# Mutating a helical minibinder against a Vigna Tubby domain

The target, a Tubby C-terminal domain-containing protein from Vigna: MTAPVIDVSYCNTQTCTIRINTERGVAYDENRDFLFHIKKTLLSPHNRRVLYDKEKPIVSFYSKILKPQGRCKVFRGERNDPSQLLFSVKKVNNSSNIPDNTTLLNVFLANNNEEIENNFRVIIGGRKESCTVYAGEYISDNDILAHMRNNGDFDVTVYPNVDYAFIVALLMIVKDINCSTHSITQTAYKALKMLQLSLSSLASAKALVVSKK

The starting design, a 94-residue minibinder: MSKKLQRIKNRLLERADALEAEVERLDFIADEYFAEFDKAAAEGDIKALRKLAKKILATYDDAMKLRNKSDRLDAEAYEYQKLLDKVEAEEAAS

Computed backbone of the complex, before any changes:
Amino acid sequence: MTAPVIDVSYCNTQTCTIRINTERGVAYDENRDFLFHIKKTLLSPHNRRVLYDKEKPIVSFYSKILKPQGRCKVFRGERNDPSQLLFSVKKVNNSSNIPDNTTLLNVFLANNNEEIENNFRVIIGGRKESCTVYAGEYISDNDILAHMRNNGDFDVTVYPNVDYAFIVALLMIVKDINCSTHSITQTAYKALKMLQLSLSSLASAKALVVSKK
Amino acid sequence: MSKKLQRIKNRLLERADALEAEVERLDFIADEYFAEFDKAAAEGDIKALRKLAKKILATYDDAMKLRNKSDRLDAEAYEYQKLLDKVEAEEAAS
Repeated sequence: MTAPVIDVSYCNTQTCTIRINTERGVAYDENRDFLFHIKKTLLSPHNRRVLYDKEKPIVSFYSKILKPQGRCKVFRGERNDPSQLLFSVKKVNNSSNIPDNTTLLNVFLANNNEEIENNFRVIIGGRKESCTVYAGEYISDNDILAHMRNNGDFDVTVYPNVDYAFIVALLMIVKDINCSTHSITQTAYKALKMLQLSLSSLASAKALVVSKK
Repeated sequence: MSKKLQRIKNRLLERADALEAEVERLDFIADEYFAEFDKAAAEGDIKALRKLAKKILATYDDAMKLRNKSDRLDAEAYEYQKLLDKVEAEEAAS
């Protein structure tokens, strides 16, 4: 039985199903009732994300392609306050038992300072059509916390007593690993530069019209 | 030897975390400029929009430099972790 990562209110006694529309950043329960949305900082070049339960910000993080040397840190609330760190995610690149094209992630809770033993493990299938979240270091059917199938949207099964908000946050990180990240940060930054240039052109055009007299 | 390598790695990670916190601080300053930008847009104040866009871009440029430095520190710490893993494997084998 796992302790809640974000909050005990997100731990159901029954298996639940969540559908995540990854393009809109919206999660629904099995009744199509709204659960969470992810606010994206549209113009930020750093891809900051905040997961909301209605109007309440519950976690925040920088969404990025996770390189083996990098860490994705997830914080409680709306800001990346170091005292509010919930967990970190690292990509594993040196396991001899990983099938080709499989991506393995280790998840470390904030109280696991030495990061010797991961608290959770995530396996992303080779064709990126599935993702399984396990408790602990070992890959065992008895330790499965959640399973996701990617059919455009994420169809997620979360097992009893598992914090489903934690699973949604993890899967949004998985989305970024599965998608080419290249363009999100660059596109937002370029759009802001184009806007600045357009505003400068408009100011010049206004000045020209005024000076026509 | 292993303790010294661990301390160096930990200092690098602490510095990287401090830089990432500074990146967020700059991102929130940019958010404040965006709030002013939205207000200037509603008022049609083109001159204010130009100035605010320039401030936002400059703030993001500074934050990107700090994030790049933070990422380099993480990469350096990772090299120390690989050394630590090698030393520990050799000690276990002997």

The binder laid two helices across a site of mixed chemistry. In the middle was a target loop carrying L43, S44, P45 and H46. To one side lay a largely hydrophobic stretch of the target, including Y189, L192 and L195, and to the other a polar region rich in lysine and arginine.

Every structure and every change in binding here was computed, and none was checked by experiment. Each variant was compared with its parent, the best design up to that point.

1. F34->Y with Y78->Q left predicted affinity about the same. On helix 1, the new tyrosine rested against target L43 as the phenylalanine had. On helix 2, Q78 stayed against target P68 and traded a hydrogen bond with target N93 for one with Q69. Similar contacts may explain the similar rank, and neither mutation was kept.

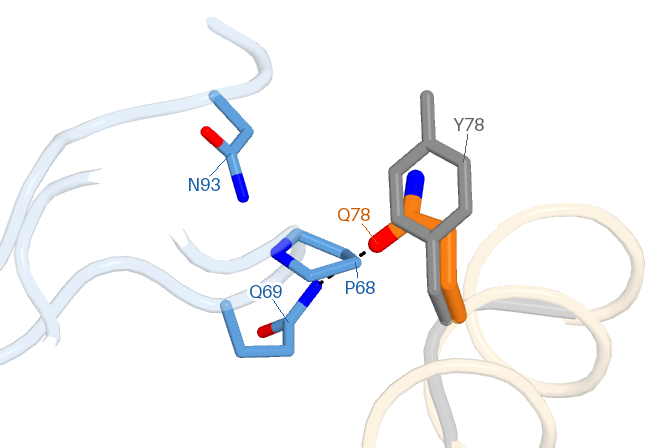
Y78->Q beside target P68, Q69 and N93, with the old binder laid onto the new pose, the old side chain gray, the new one orange and target residues blue. Each close-up shows one of several predicted models, with close polar atoms joined by dashes; the discussion ignores those that don't recur across predictions.

2. E24->D ranked better and became the parent. The glutamate on helix 1 had formed a salt bridge with target R48. Aspartate paired with target R79 instead, kept the hydrogen bond to the backbone of target N80 and added one to target Y62. The same charge on a shorter side chain seemed to fit this polar spot more closely.

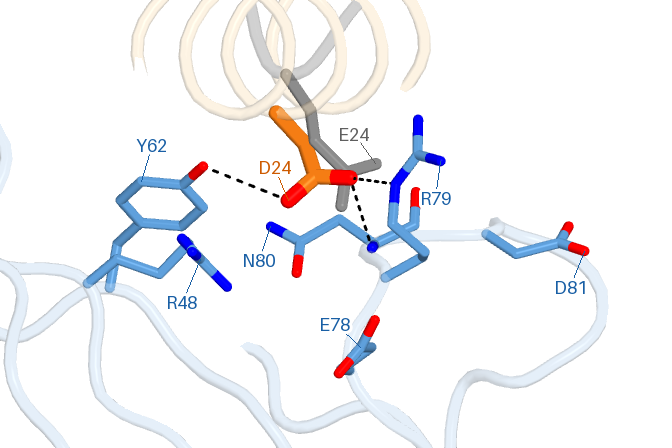
E24->D among target R48, Y62, R79 and N80.

3. R50->L with A75->P ranked far worse and was dropped. In the parent, these helix 2 residues grazed target L199 and lay against target Q69, respectively. The variant could not be placed reliably, so its contacts are unknown. Proline tends to break helices, making it a plausible cause, though neither mutation was tested alone.

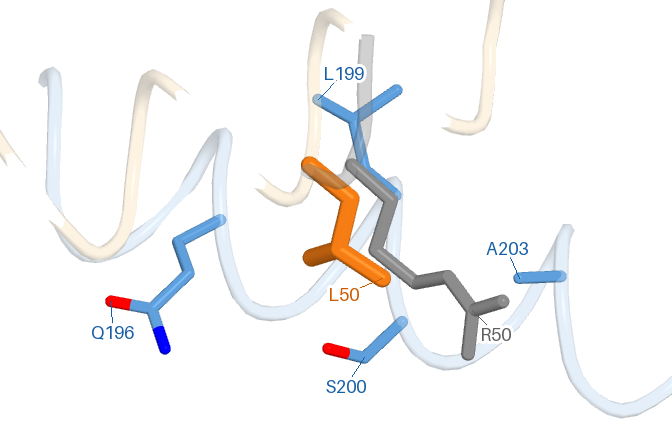
R50->L near target Q196, L199 and S200.

4. With D74->W, predicted affinity was far lower, and the parent stayed. D74, on helix 2, had made a salt bridge with target R71. No trustworthy pose emerged, but a bulky, neutral ring cannot replace that charge pair and may have been hard to accommodate.

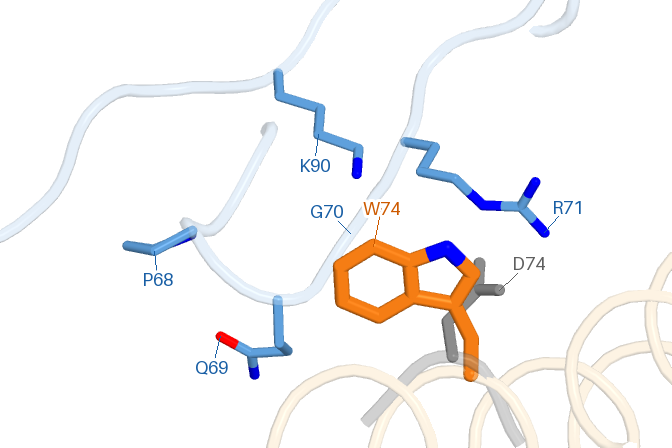
D74->W near target P68, Q69 and R71, with the variant laid onto the parent's pose.

5. D31->L ranked level with the parent and was not kept. A salt bridge from helix 1 to target R48 gave way to a glancing touch. Either that bridge contributed little, or changes elsewhere, such as a new hydrogen bond from binder E20 to target H46, made up for it.

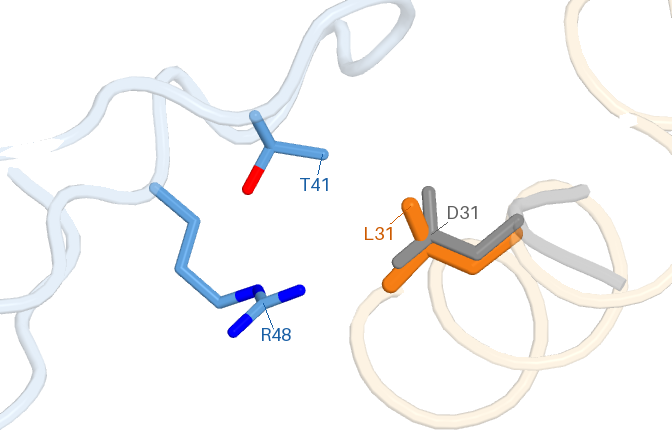
D31->L beside target T41 and R48.

6. F28->D lowered predicted affinity and was discarded. The ring on helix 1 had lain against target R48, E78 and R79. Aspartate made only a salt bridge with target R48, and binder D24 lost its hydrogen bond to the target's N80 backbone. Arginines offer flat faces and carbon chains as well as charge, and covering those was probably worth more than the new bridge.

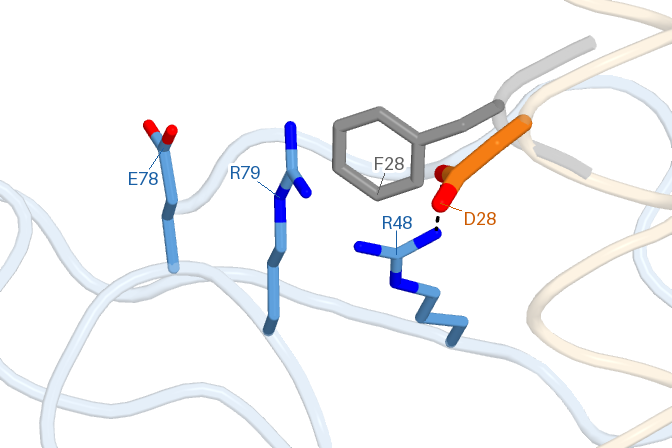
F28->D beside target R48, E78 and R79.

7. V23->Y ranked worse, so valine stayed. It had sat on helix 1 against target H46. Tyrosine may be too large so close to the central loop, although the variant's pose was too uncertain to show this.

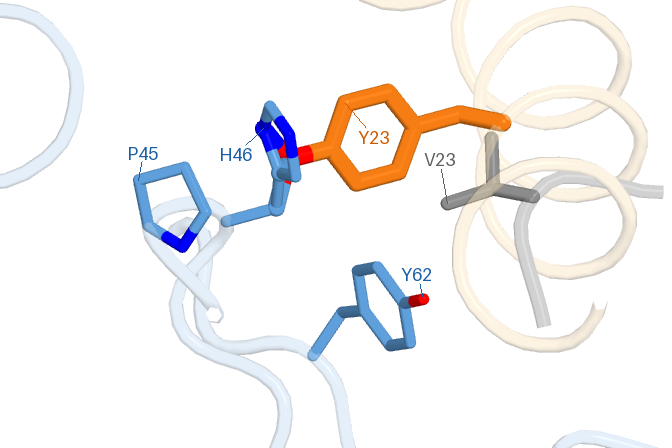
V23->Y near target P45, H46 and Y62.

8. Predicted affinity was lower with D27->Y, which was not carried forward. From helix 1, the aspartate had hydrogen-bonded to target S44 and H46. Tyrosine merely leaned on that histidine, while binder V23 and Y60 each lost a contact with the same loop. The ring apparently cost polar bonds and disturbed nearby packing.

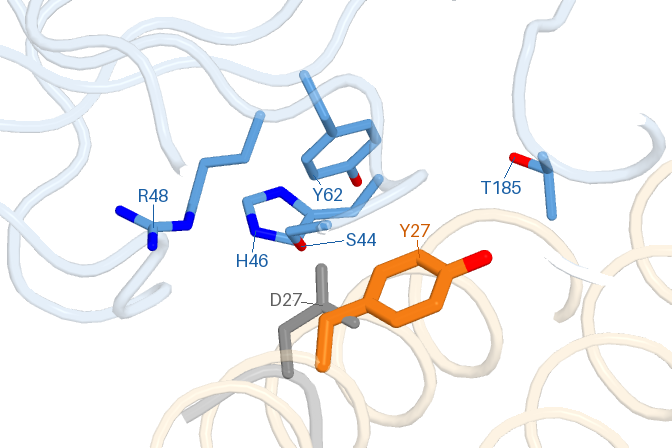
D27->Y among target S44, H46, R48 and Y62.

9. D27->Q with D74->E ranked worse, leaving the parent in place. Both mutations lengthened side chains that had polar partners: target S44 and H46 for D27, and target R71 for D74. The first also removed a charge. With two mutations and no dependable pose, the loss could not be assigned to either.

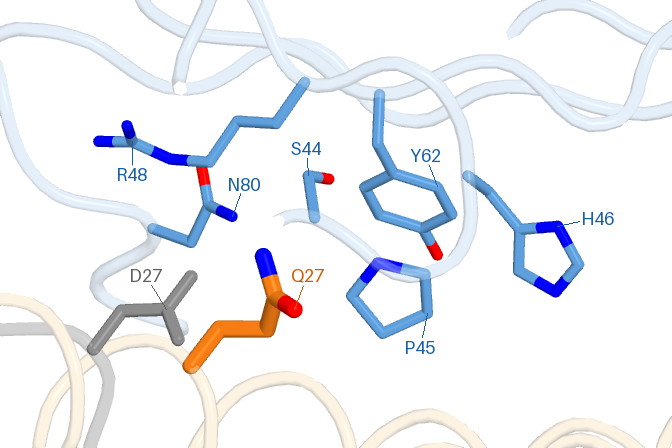
D27->Q near target S44, P45, H46 and R48.

10. E20->D with R67->Y gave higher predicted affinity, and both entered the parent. On helix 1, position 20 exchanged a salt bridge with target K73 for one with K64, hydrogen-bonded to target H46 and settled against target Y62. On helix 2, the arginine had touched target H46 and Y62, whereas tyrosine covered target P45 and H46 and hydrogen-bonded to target K67. A closer fit around the loop and less positive charge near the target's lysines may both have helped, but their shares are unknown.

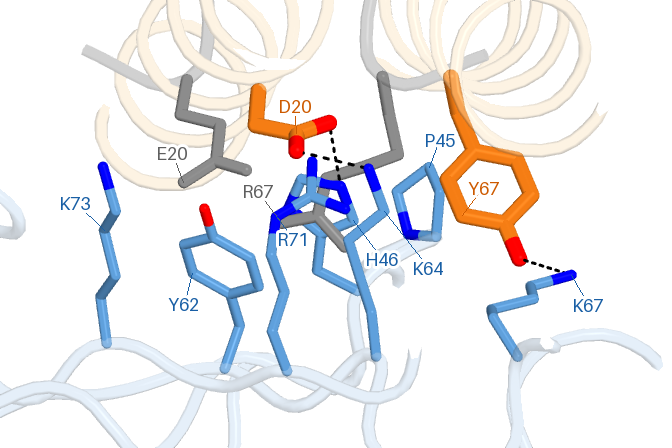
E20->D and R67->Y among target P45, H46, Y62, K64, K67 and K73.

11. D27->H with I56->S ranked worse and was set aside. Histidine gave up the hydrogen bond to target S44 for one to the backbone of target L43. On helix 2, isoleucine had rested on target L192, while the small, polar serine found no steady partner. The binder also shifted on the target, and either mutation could have been responsible.

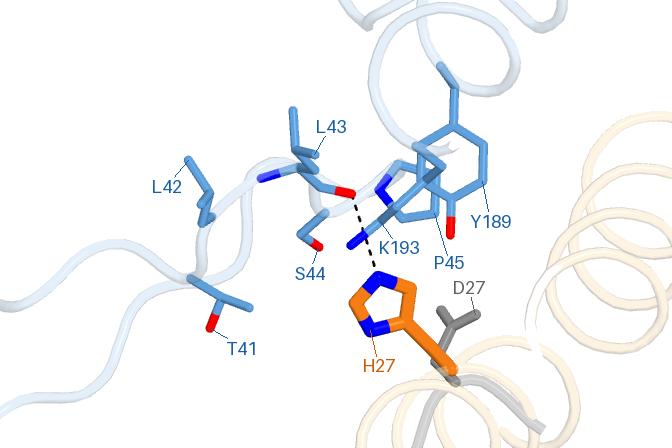
D27->H near target T41, L43, S44 and P45, with the old binder laid onto the new pose.

12. A30->K raised predicted affinity and was kept. The alanine on helix 1 had made no lasting contact with the target. Lysine lay along target L43 and hydrogen-bonded to the backbone of target L42 and L43. Its reach probably mattered, since the carbon chain can cover a leucine while the amine meets backbone carbonyls. Helix 2 also gained contacts with target Q69.

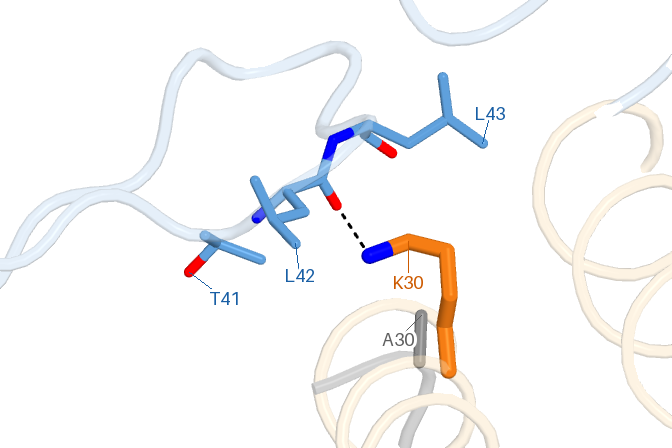
A30->K beside target T41, L42 and L43.

13. D17->Q with I46->R ranked better, giving a new parent. On helix 1, position 17 lost salt bridges with target R71 and K73 and only brushed target P82. On helix 2, position 46 swapped packing against target L199 for a hydrogen bond to the backbone of target S200. Meanwhile, binder F34 gained contact with target K212, and binder F37 with target A205 and L208. That extra packing may have outweighed the lost bridges, though neither mutation can be credited alone.

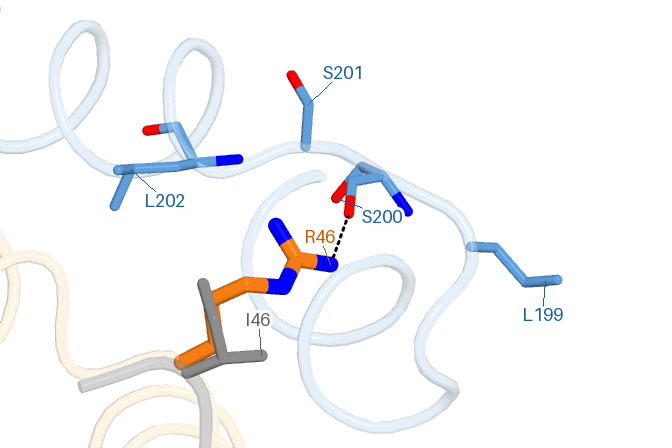
I46->R beside target L199, S200, S201 and L202.

14. D24->F with A63->R made predicted affinity far lower, and neither was retained. D24 had been hydrogen-bonded to target H46 and N80. Phenylalanine replaced those bonds with packing against target F61, Y62, F75, R79 and N80. On helix 2, where alanine had grazed target P45, arginine hydrogen-bonded to target Y62, and binder D20 lost its own bond to that tyrosine. Together, the larger side chains seem to have disrupted a polar network worth more than their new contacts.

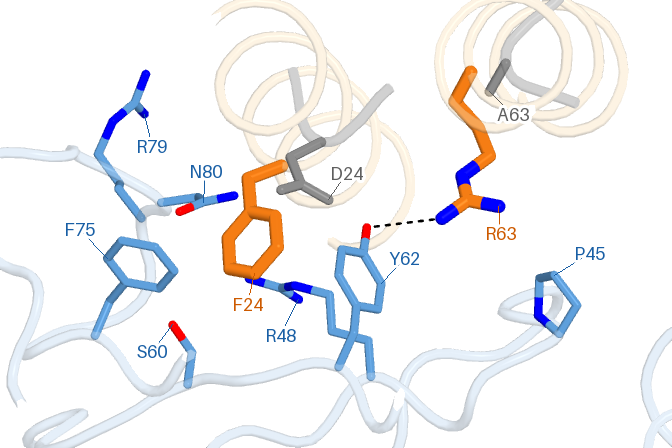
D24->F and A63->R among target P45, Y62, F75, R79 and N80.

15. D27->K ranked far worse, so aspartate remained. In the parent it touched and hydrogen-bonded to target S44. The variant's placement was unreliable, but a long, positive side chain would plausibly be unwelcome near target R48, at a site that appeared to suit a short acid.

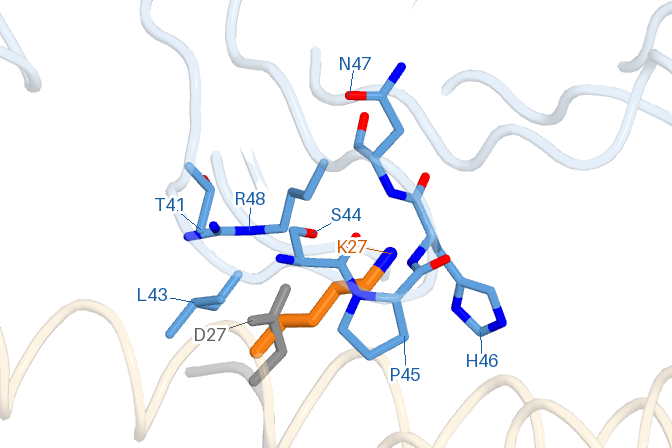
D27->K near target S44, H46 and R48, with the variant laid onto the parent's pose.

16. For K30->L with R50->Y, predicted affinity was far lower, and the parent stood. Leucine could not make the lysine's hydrogen bond to the target's L42 backbone and only skimmed target T41 and L43. Tyrosine lay against target Q196, L199 and S200 but lacked the arginine's bond to target S198. Binder F34 and F37 also lost their contacts with target K212, A205 and L208. Any of these losses may have contributed.

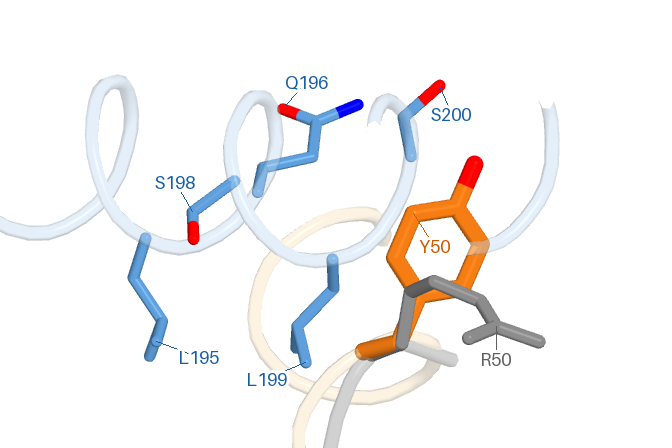
R50->Y near target Q196, S198, L199 and S200.

The best design was variant 13, which carried D17->Q, E20->D, E24->D, A30->K, I46->R and R67->Y. It ranked far better than the start, and its interface was predicted with confidence.

Its sequence: MSKKLQRIKNRLLERAQALDAEVDRLDFIKDEYFAEFDKAAAEGDRKALRKLAKKILATYDDAMKLYNKSDRLDAEAYEYQKLLDKVEAEEAAS

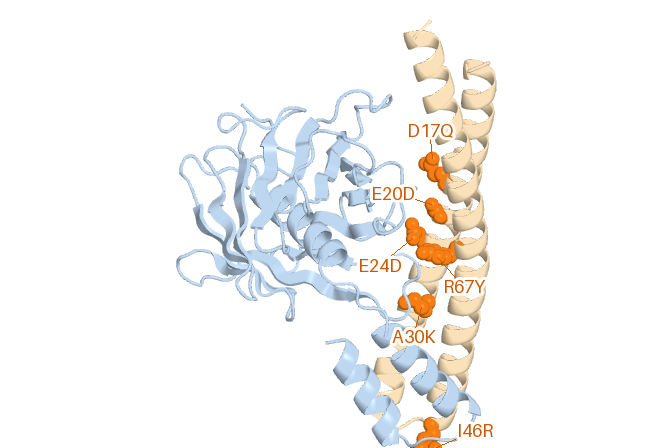
The whole final complex, with the target pale blue, the binder pale orange and side chains that differ from the start as orange spheres.

Against this target, the predictions favored short acids at binder positions 20, 24 and 27, where they can bond with target S44, H46, Y62, K64 and N80. Around the central loop, they favored a compact V23, a lysine at 30 to reach the target's backbone and, in combination with D20, a tyrosine at 67. A ring at binder position 28 suited the nearby target arginines better than an acid. Binder F34, F37, I56, L57 and Y60 covered the hydrophobic surface around target L43, Y189 and L192, although none was tested alone.

The predictions argued against large rings at binder positions 23, 27 and 74, and against lysine at 27. Phenylalanine at 24, arginine at 63, proline within helix 2 and the loss of K30, R50 or I56 also call for caution, but that evidence came from paired mutations.